Biochemist: Which surface does this 65-residue minibinder cover on its target, the mercuric resistance operon regulatory protein from Pseudomonadota?

Target sequence: MSIPRTTSNPRTADLTIAGLARAGGVGVETIRYYQRRGLLPVPARAGAIRRYGPEEVRRLRFIRSAQGAGFTLEEIAELLALDAGEDRARARELARSRIDALEARIAELSAARDALVRLARACGASEAGPCPIIAAFEPE

Starting binder: NERERRKLRRVLRSTQRYLKQDIEQFKQDYEGLPAADYGPDGQRLLDRIRQGKAIIRLLKHELRQ

A model of the two together, with the target as the first chain:
Amino acid sequence: MSIPRTTSNPRTADLTIAGLARAGGVGVETIRYYQRRGLLPVPARAGAIRRYGPEEVRRLRFIRSAQGAGFTLEEIAELLALDAGEDRARARELARSRIDALEARIAELSAARDALVRLARACGASEAGPCPIIAAFEPE
Amino acid sequence: NERERRKLRRVLRSTQRYLKQDIEQFKQDYEGLPAADYGPDGQRLLDRIRQGKAIIRLLKHELRQ
């Protein structure tokens, strides 16, 4: 009695563009967009259709991961080029820029939280008049 | 107090600057795609833009108090 397999691995050396899209968790139009932007190569045809392998899957996942960290596609193109040339100083500069942006985002969210705390306190301190929380979000 | 208001003004200016950068990034990276293809990262950026606008409104309201 054989144990059923609980995972499946697609044949990565024989993927269509749709197979690559599934492996990367994106739509086919996103793959084509990355190709137009020069982030992913357009492989030579193998017969009637183009085939994609493990390198394309790895690159696609790198692009998606770096976007998740907030890098722009232009910065990701630069990171991909640096991997080939090993310019670590530039990579550190790009990372520093992302750290600064994250610190600014933390400050932004903290200020919004503090403002909402003050609005909630004001709303609870008085039952008279319009709700300060609602008033804060009315169009100007 | 004045110290808190100066800090809040700094955060407001920074928020406005980063919102502008986020809008430019969205135009560069995603406006060429159908909305269905933004993926989680494109949608997160769009949500961040919407949230940034709401936060700016909130902080401006706070400064008018």
């Amino acid at each position: 009695m054989s144990i059923p397999r609980t995972t499946s691995n697609p044949r990565t050396a024989d993927l269509t563009i749709a197979g690559l899209a599934r492996a990367g968790g994106v739509g086919v139009e996103t793959i084509r967009y990355y190709q137009r932007r020069g982030l992913l190569p357009v492989p030579a045809r193998a017969g009637a259709i183009r085939r994609y392998g493990p390198e394309e899957v790895r690159r696609l996942r790198f692009i998606r991961s770096a976007q998740g960290a907030g890098f722009t596609l232009e910065e990701i193109a630069e990171l991909l080029a640096l991997d080939a040339g090993e310019d670590r100083a530039r990579a550190r500069e790009l990372a520093r820029s992302r750290i600064d942006a994250l610190e600014a985002r933390i400050a932004e969210l903290s200020a919004a939280r503090d403002a909402l705390v003050r609005l909630a306190r004001a709303c609870g301190a008085s039952e008279a008049g319009p709700c300060p929380i609602i008033a804060a979000f009315e169009p100007e | 107090n004045e110290r808190e208001r100066r800090k809040l003004r700094r955060v407001l200016r920074s928020t406005q600057r980063y919102l502008k950068q986020d809008i430019e990034q969205f135009k560069q990276d995603y406006e060429g795609l159908p909305a269905a293809d933004y993926g989680p990262d494109g949608q997160r950026l769009l949500d961040r833009i919407r949230q940034g606008k709401a936060i700016i409104r909130l902080l401006k309201h706070e400064l008018r108090q």

Structural biologist: Its two helices lie along an alanine-rich target helix dotted with charged residues, and reach an adjoining patch of polar and aromatic side chains. All structures and binding changes here are computed, not measured.

Biochemist: Is the binder with D29E and Q51I going to bind worse?

Structural biologist: Yes, it is predicted to, so the starting design stays. Binder Asp29, in the first helix, forms a salt bridge with target Arg37 and hydrogen bonds with target Tyr33 and the Leu73 backbone. Binder Gln51, in the second, hydrogen-bonds to target Arg105. Glutamate may be too long, and isoleucine's side chain cannot hydrogen-bond, but there is no reliable model to check.

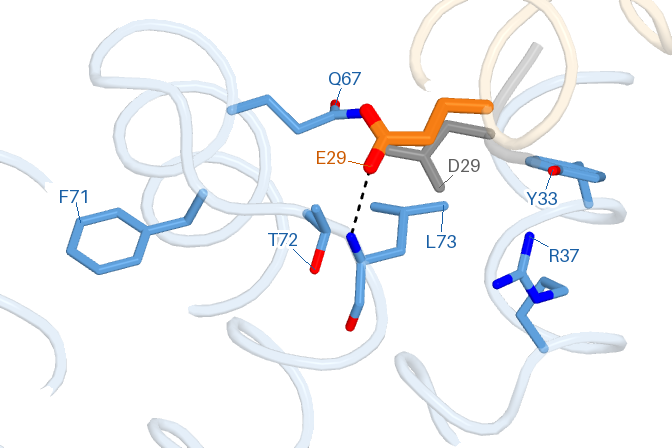
D29E near target Tyr33, Arg37 and Leu73, with the old side chain gray, the new one orange and target residues blue. Only one of the repeated predictions is pictured each time, with dashes for its possible hydrogen bonds; some don't hold up in repeat predictions, and the text doesn't count them.

Biochemist: Should D29T with L59E bind worse than the running best?

Structural biologist: Yes, worse is the prediction. Threonine lacks the charge for the bridge to target Arg37, while glutamate puts a charge where second-helix Leu59 rests on target Ala111. Either could hurt; the binder's placement is uncertain.

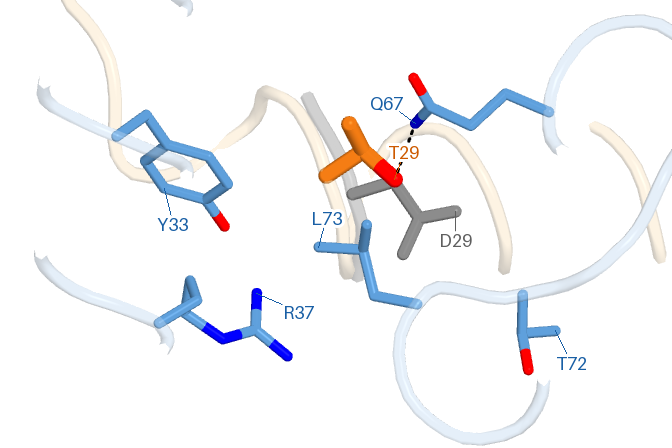
D29T near target Tyr33, Arg37 and Leu73.

Biochemist: In what direction, if any, would I55W with R57Y move binding?

Structural biologist: Downward, by prediction. In the binder's second helix, Ile55 sits against target Glu108 and Ala112, and Arg57 grazes target Phe137 and Glu138. Tryptophan may be too bulky, but the new contacts are unresolved.

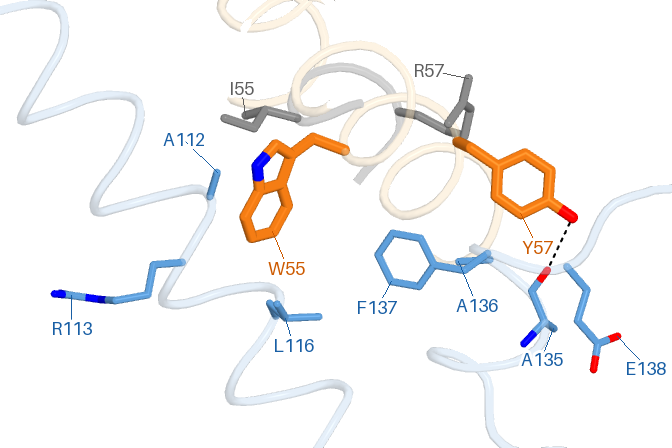
I55W and R57Y near target Ala112, Phe137 and Glu138.

Biochemist: Do D37N and L59F make a weaker binder?

Structural biologist: A stronger one, in the prediction, and both swaps carry forward. Binder Phe59 keeps leucine's contact with target Ala111 and adds Ala112, whose small side chain plausibly leaves room for a ring. Binder loop residue 37 only skims target Glu29 and Thr30 before and after, though losing a negative charge near glutamate could also help.

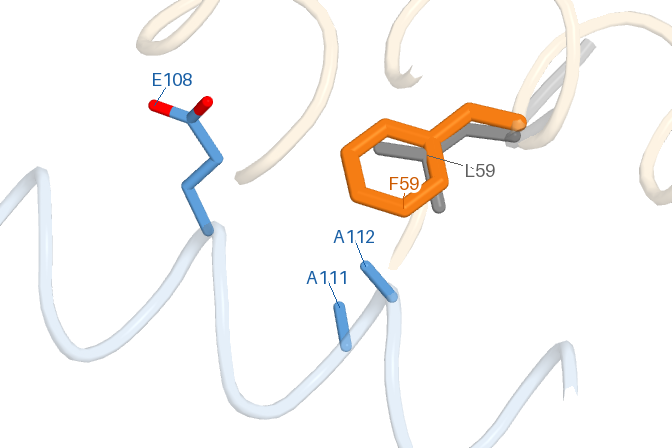
L59F near target Glu108, Ala111 and Ala112.

Biochemist: How do Y18S and D47A alter the interaction?

Structural biologist: The modelled interaction is diminished. Tyr18, in the binder's first helix, covers target Ala101 and Ala104, whereas serine makes no lasting contact. Second-helix position 47 has none either way, so I suspect the lost contact at 18.

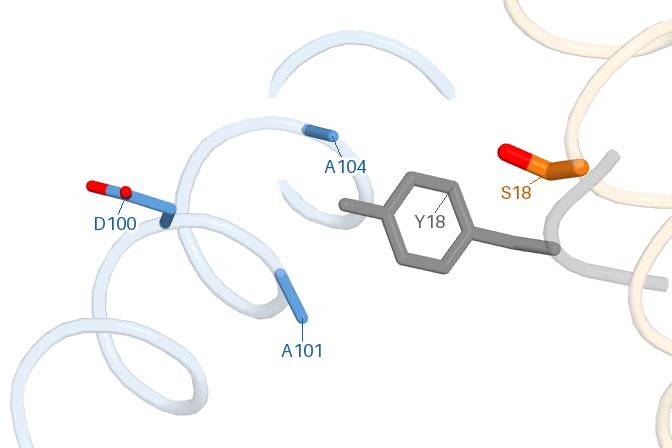
Y18S near target Ala101 and Ala104.

Biochemist: Is the design with Q51Y and H61W going to bind worse?

Structural biologist: Yes, worse, as computed. Binder Tyr51 replaces glutamine's hydrogen bond to target Arg105 with packing against Arg105 and Leu109. Late in the binder's second helix, Trp61 keeps histidine's contact with target Ala136 and adds Leu119, while binder Phe59 gains target Glu108. The lost hydrogen bond may outweigh the extra packing, but neither swap is isolated.

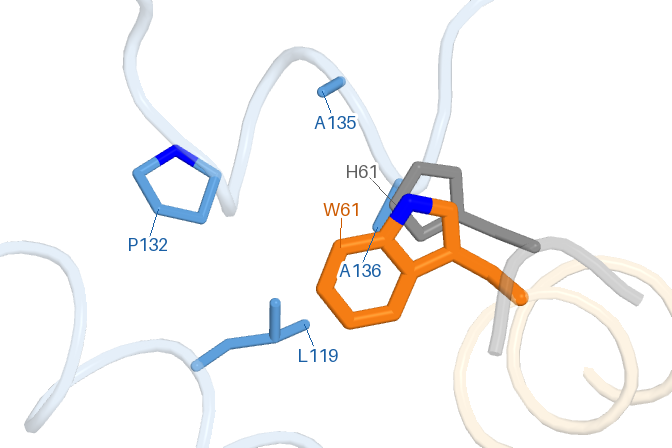
H61W near target Leu119 and Ala136.

Biochemist: Should S14V with F59M bind worse than the running best?

Structural biologist: Yes, far worse, by prediction, and it cannot be placed reliably. First-helix Ser14 only brushes target Ala104, while binder Phe59 covers target Ala111 and Ala112. Flexible methionine may replace that ring poorly, although valine could share the blame.

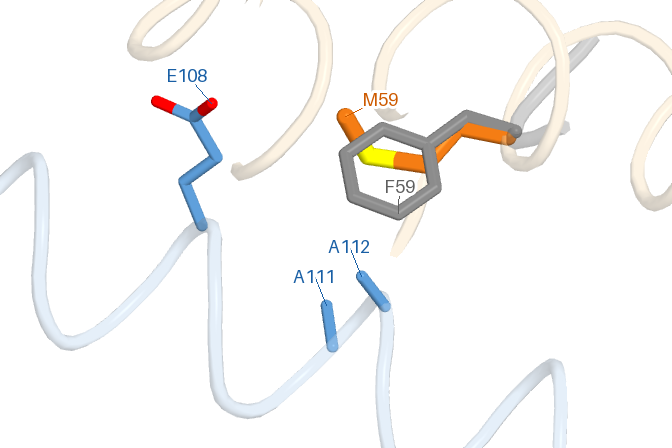
F59M near target Ala111 and Ala112, with the variant laid onto the earlier design's pose.

Biochemist: Which way, if any, would Q28N with H61Y move binding?

Structural biologist: Upward, as modelled, and both swaps are kept. First-helix residue 28 retains its backbone hydrogen bonds to target Tyr33 and Arg37. Binder Tyr61 reaches target Leu119 and Ala135 as well as histidine's partner, Ala136, suggesting that its ring covers this nonpolar patch better.

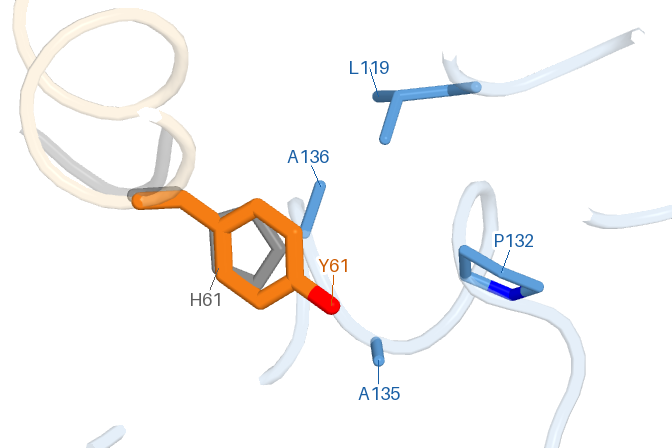
H61Y near target Leu119, Ala135 and Ala136.

Biochemist: Do T15N and P40Q make a weaker binder?

Structural biologist: Yes, a much weaker one, in the prediction. First-helix Thr15 leans on target Glu108, and Pro40, early in the binder's second helix, grazes target Arg64. Packing or helix geometry may suffer, but no trustworthy structure shows which.

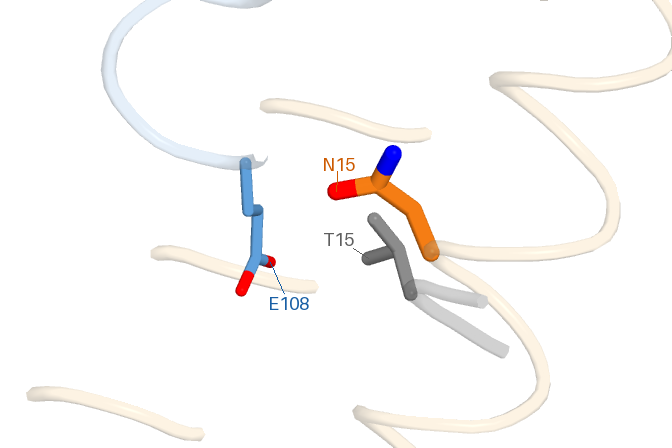
T15N near target Glu108.

Biochemist: How do Y18N and Y61F alter the interaction?

Structural biologist: They leave the computed interaction about the same, so the running best stands. Binder Asn18 trades tyrosine's alanine contacts for a hydrogen bond to target Glu108, perhaps compensating as serine does not. Binder Phe61 keeps tyrosine's partners, suggesting the hydroxyl is dispensable, and Phe59 adds target Ala115.

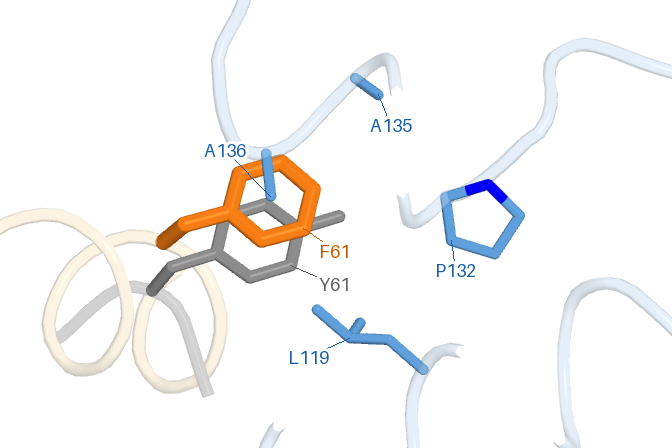
Y61F near target Leu119, Ala135 and Ala136.

Biochemist: Is the design with S14Y and L33M going to bind worse?

Structural biologist: Yes, it is predicted to bind far worse. Binder Tyr14 loses serine's faint touch on target Ala104, while loop Met33 lies against target Tyr33 just as leucine does. These contacts don't explain so large a drop.

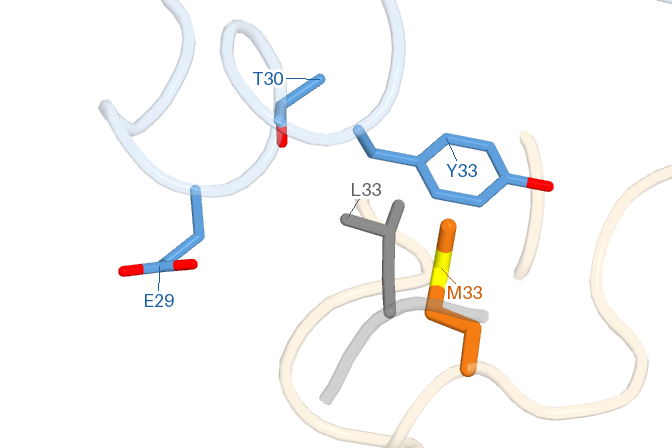
L33M near target Glu29, Thr30 and Tyr33.

Biochemist: Should G32P with D41P bind worse than the running best?

Structural biologist: No, better, by prediction, and it becomes the running best. In the binder's loop, Pro32 exchanges glycine's backbone hydrogen bond to target Arg36 for packing against target Tyr33. Second-helix Pro41 gives up aspartate's salt bridge to target Arg64 but nestles against Arg64, Gln67 and Gly68. Binder Gln25 gains a hydrogen bond to the target Gly70 backbone, while binder Asn37 loses packing with target Glu29. The prolines may stiffen the turn in a suitable shape.

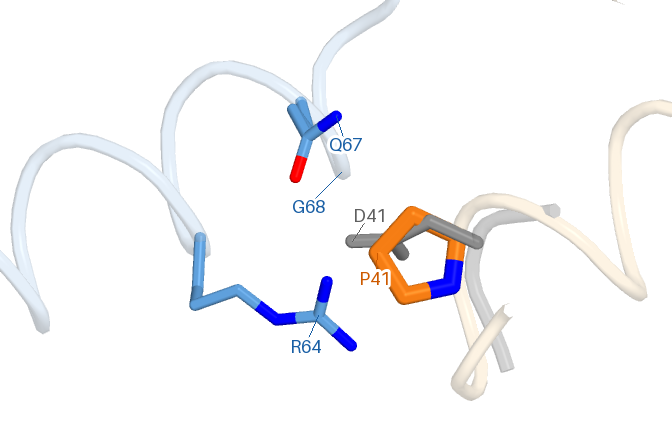
D41P near target Arg64, Gln67 and Gly68.

Biochemist: In what direction, if any, would L8K with R48Q move binding?

Structural biologist: It is expected to fall. First-helix Leu8 scarcely reaches target Ala111 and Arg118, and lysine brings a like charge near that arginine. Second-helix Gln48 keeps arginine's contact with target Arg105. Repulsion is plausible, though packing also shifts elsewhere.

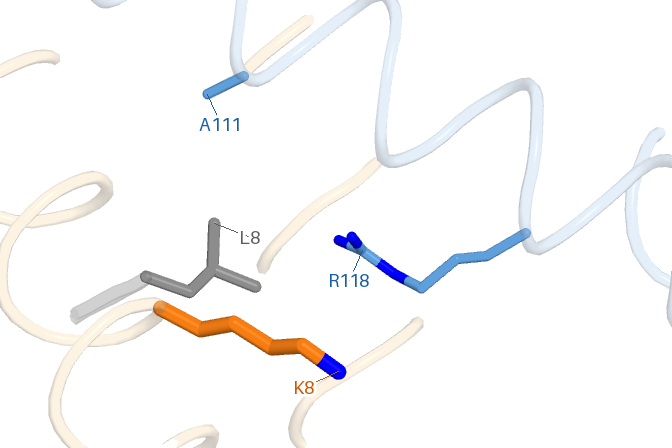
L8K near target Ala111 and Arg118.

Biochemist: Do L8K and T15V make a weaker binder?

Structural biologist: Yes, far weaker, as modelled. Binder Lys8 again approaches target Arg118. Binder Val15 still meets target Glu108, but lacks threonine's hydroxyl, which may add to the cost. Other contacts rearrange too, with binder Tyr18 leaving target Ala101.

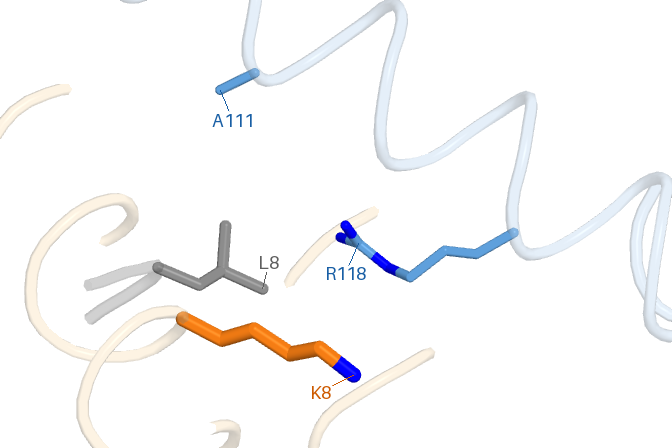
L8K beside target Ala111 and Arg118.

Biochemist: How do L8K and R57K alter the interaction?

Structural biologist: The computed interaction is diminished. Binder Lys57 preserves the hydrogen bonds that Arg57 now makes to the backbone of target Phe137 and Glu138, and adds packing against Phe137. Suspicion falls more on binder Lys8, pressed against target Arg118.

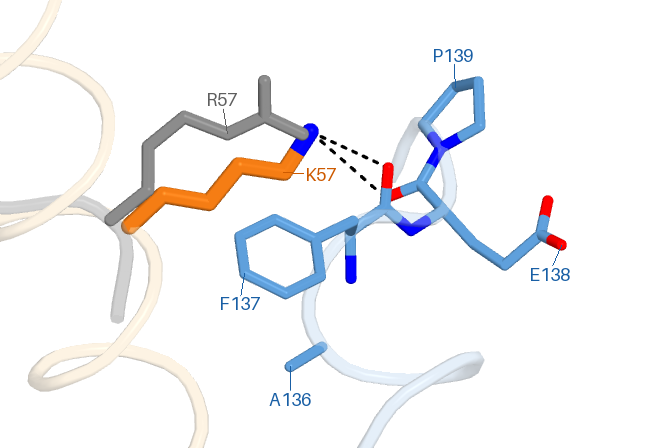
R57K near target Phe137 and Glu138.

Biochemist: Is the design with T15S and L58K going to bind worse?

Structural biologist: Yes, much worse, by prediction. Binder Ser15 loses threonine's hold on target Glu108. Second-helix Leu58 fits against target Ala112, Ala115 and Leu116, whereas lysine lies against target Phe137, perhaps because its charge suits that nonpolar patch poorly. Binder Tyr18 also leaves its alanine partners.

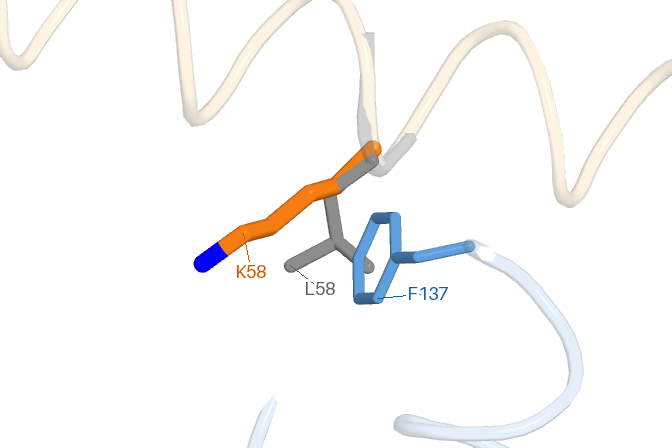
L58K near target Phe137, with the old binder laid onto the new pose.

Biochemist: Should Y38W with R57K bind worse than the running best?

Structural biologist: No, about equally in the prediction, so neither swap is kept. Either ring at binder loop position 38 only grazes target Arg64, and binder Lys57 again preserves the hydrogen bonds to the target backbone.

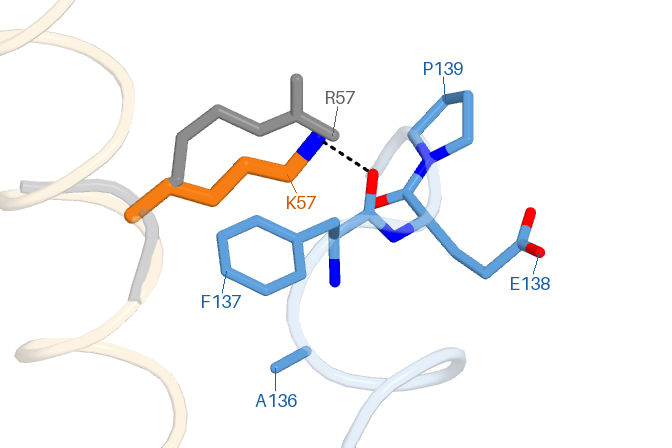
R57K beside target Phe137 and Glu138.

Biochemist: Which design comes out best overall?

Structural biologist: The one carrying Q28N, G32P, D37N, D41P, L59F and H61Y. It is predicted to bind far better than the start, with a confidently modelled interface.

Its sequence: NERERRKLRRVLRSTQRYLKQDIEQFKNDYEPLPAANYGPPGQRLLDRIRQGKAIIRLFKYELRQ

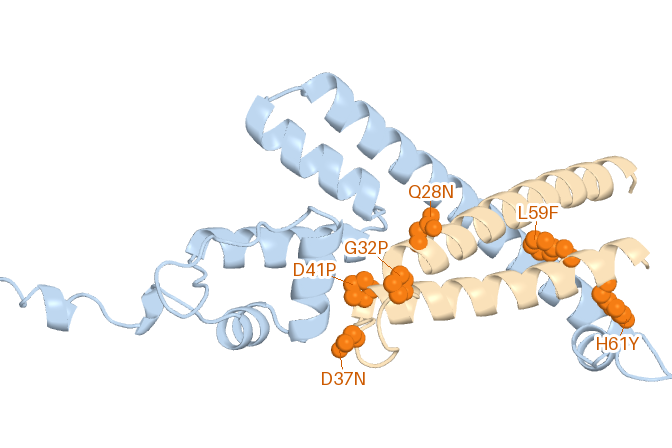
The final complex, with the target pale blue, the binder pale orange and side chains that differ from the start as orange spheres.

Biochemist: What does this target want from a binder?

Structural biologist: The predictions favor nonpolar side chains along its alanine-rich surface: binder Ile55, Leu58, Phe59, and tyrosine or phenylalanine at 61. They favor keeping binder Thr15 against target Glu108, Asp29 against target Arg37, and Gln51 against target Arg105, with prolines at binder positions 32 and 41 and arginine or lysine at 57. They disfavor lysine at binder position 8, charge at 58 or 59, and tryptophan at 55 or 61. Since the swaps come in pairs, each single-position preference remains an inference.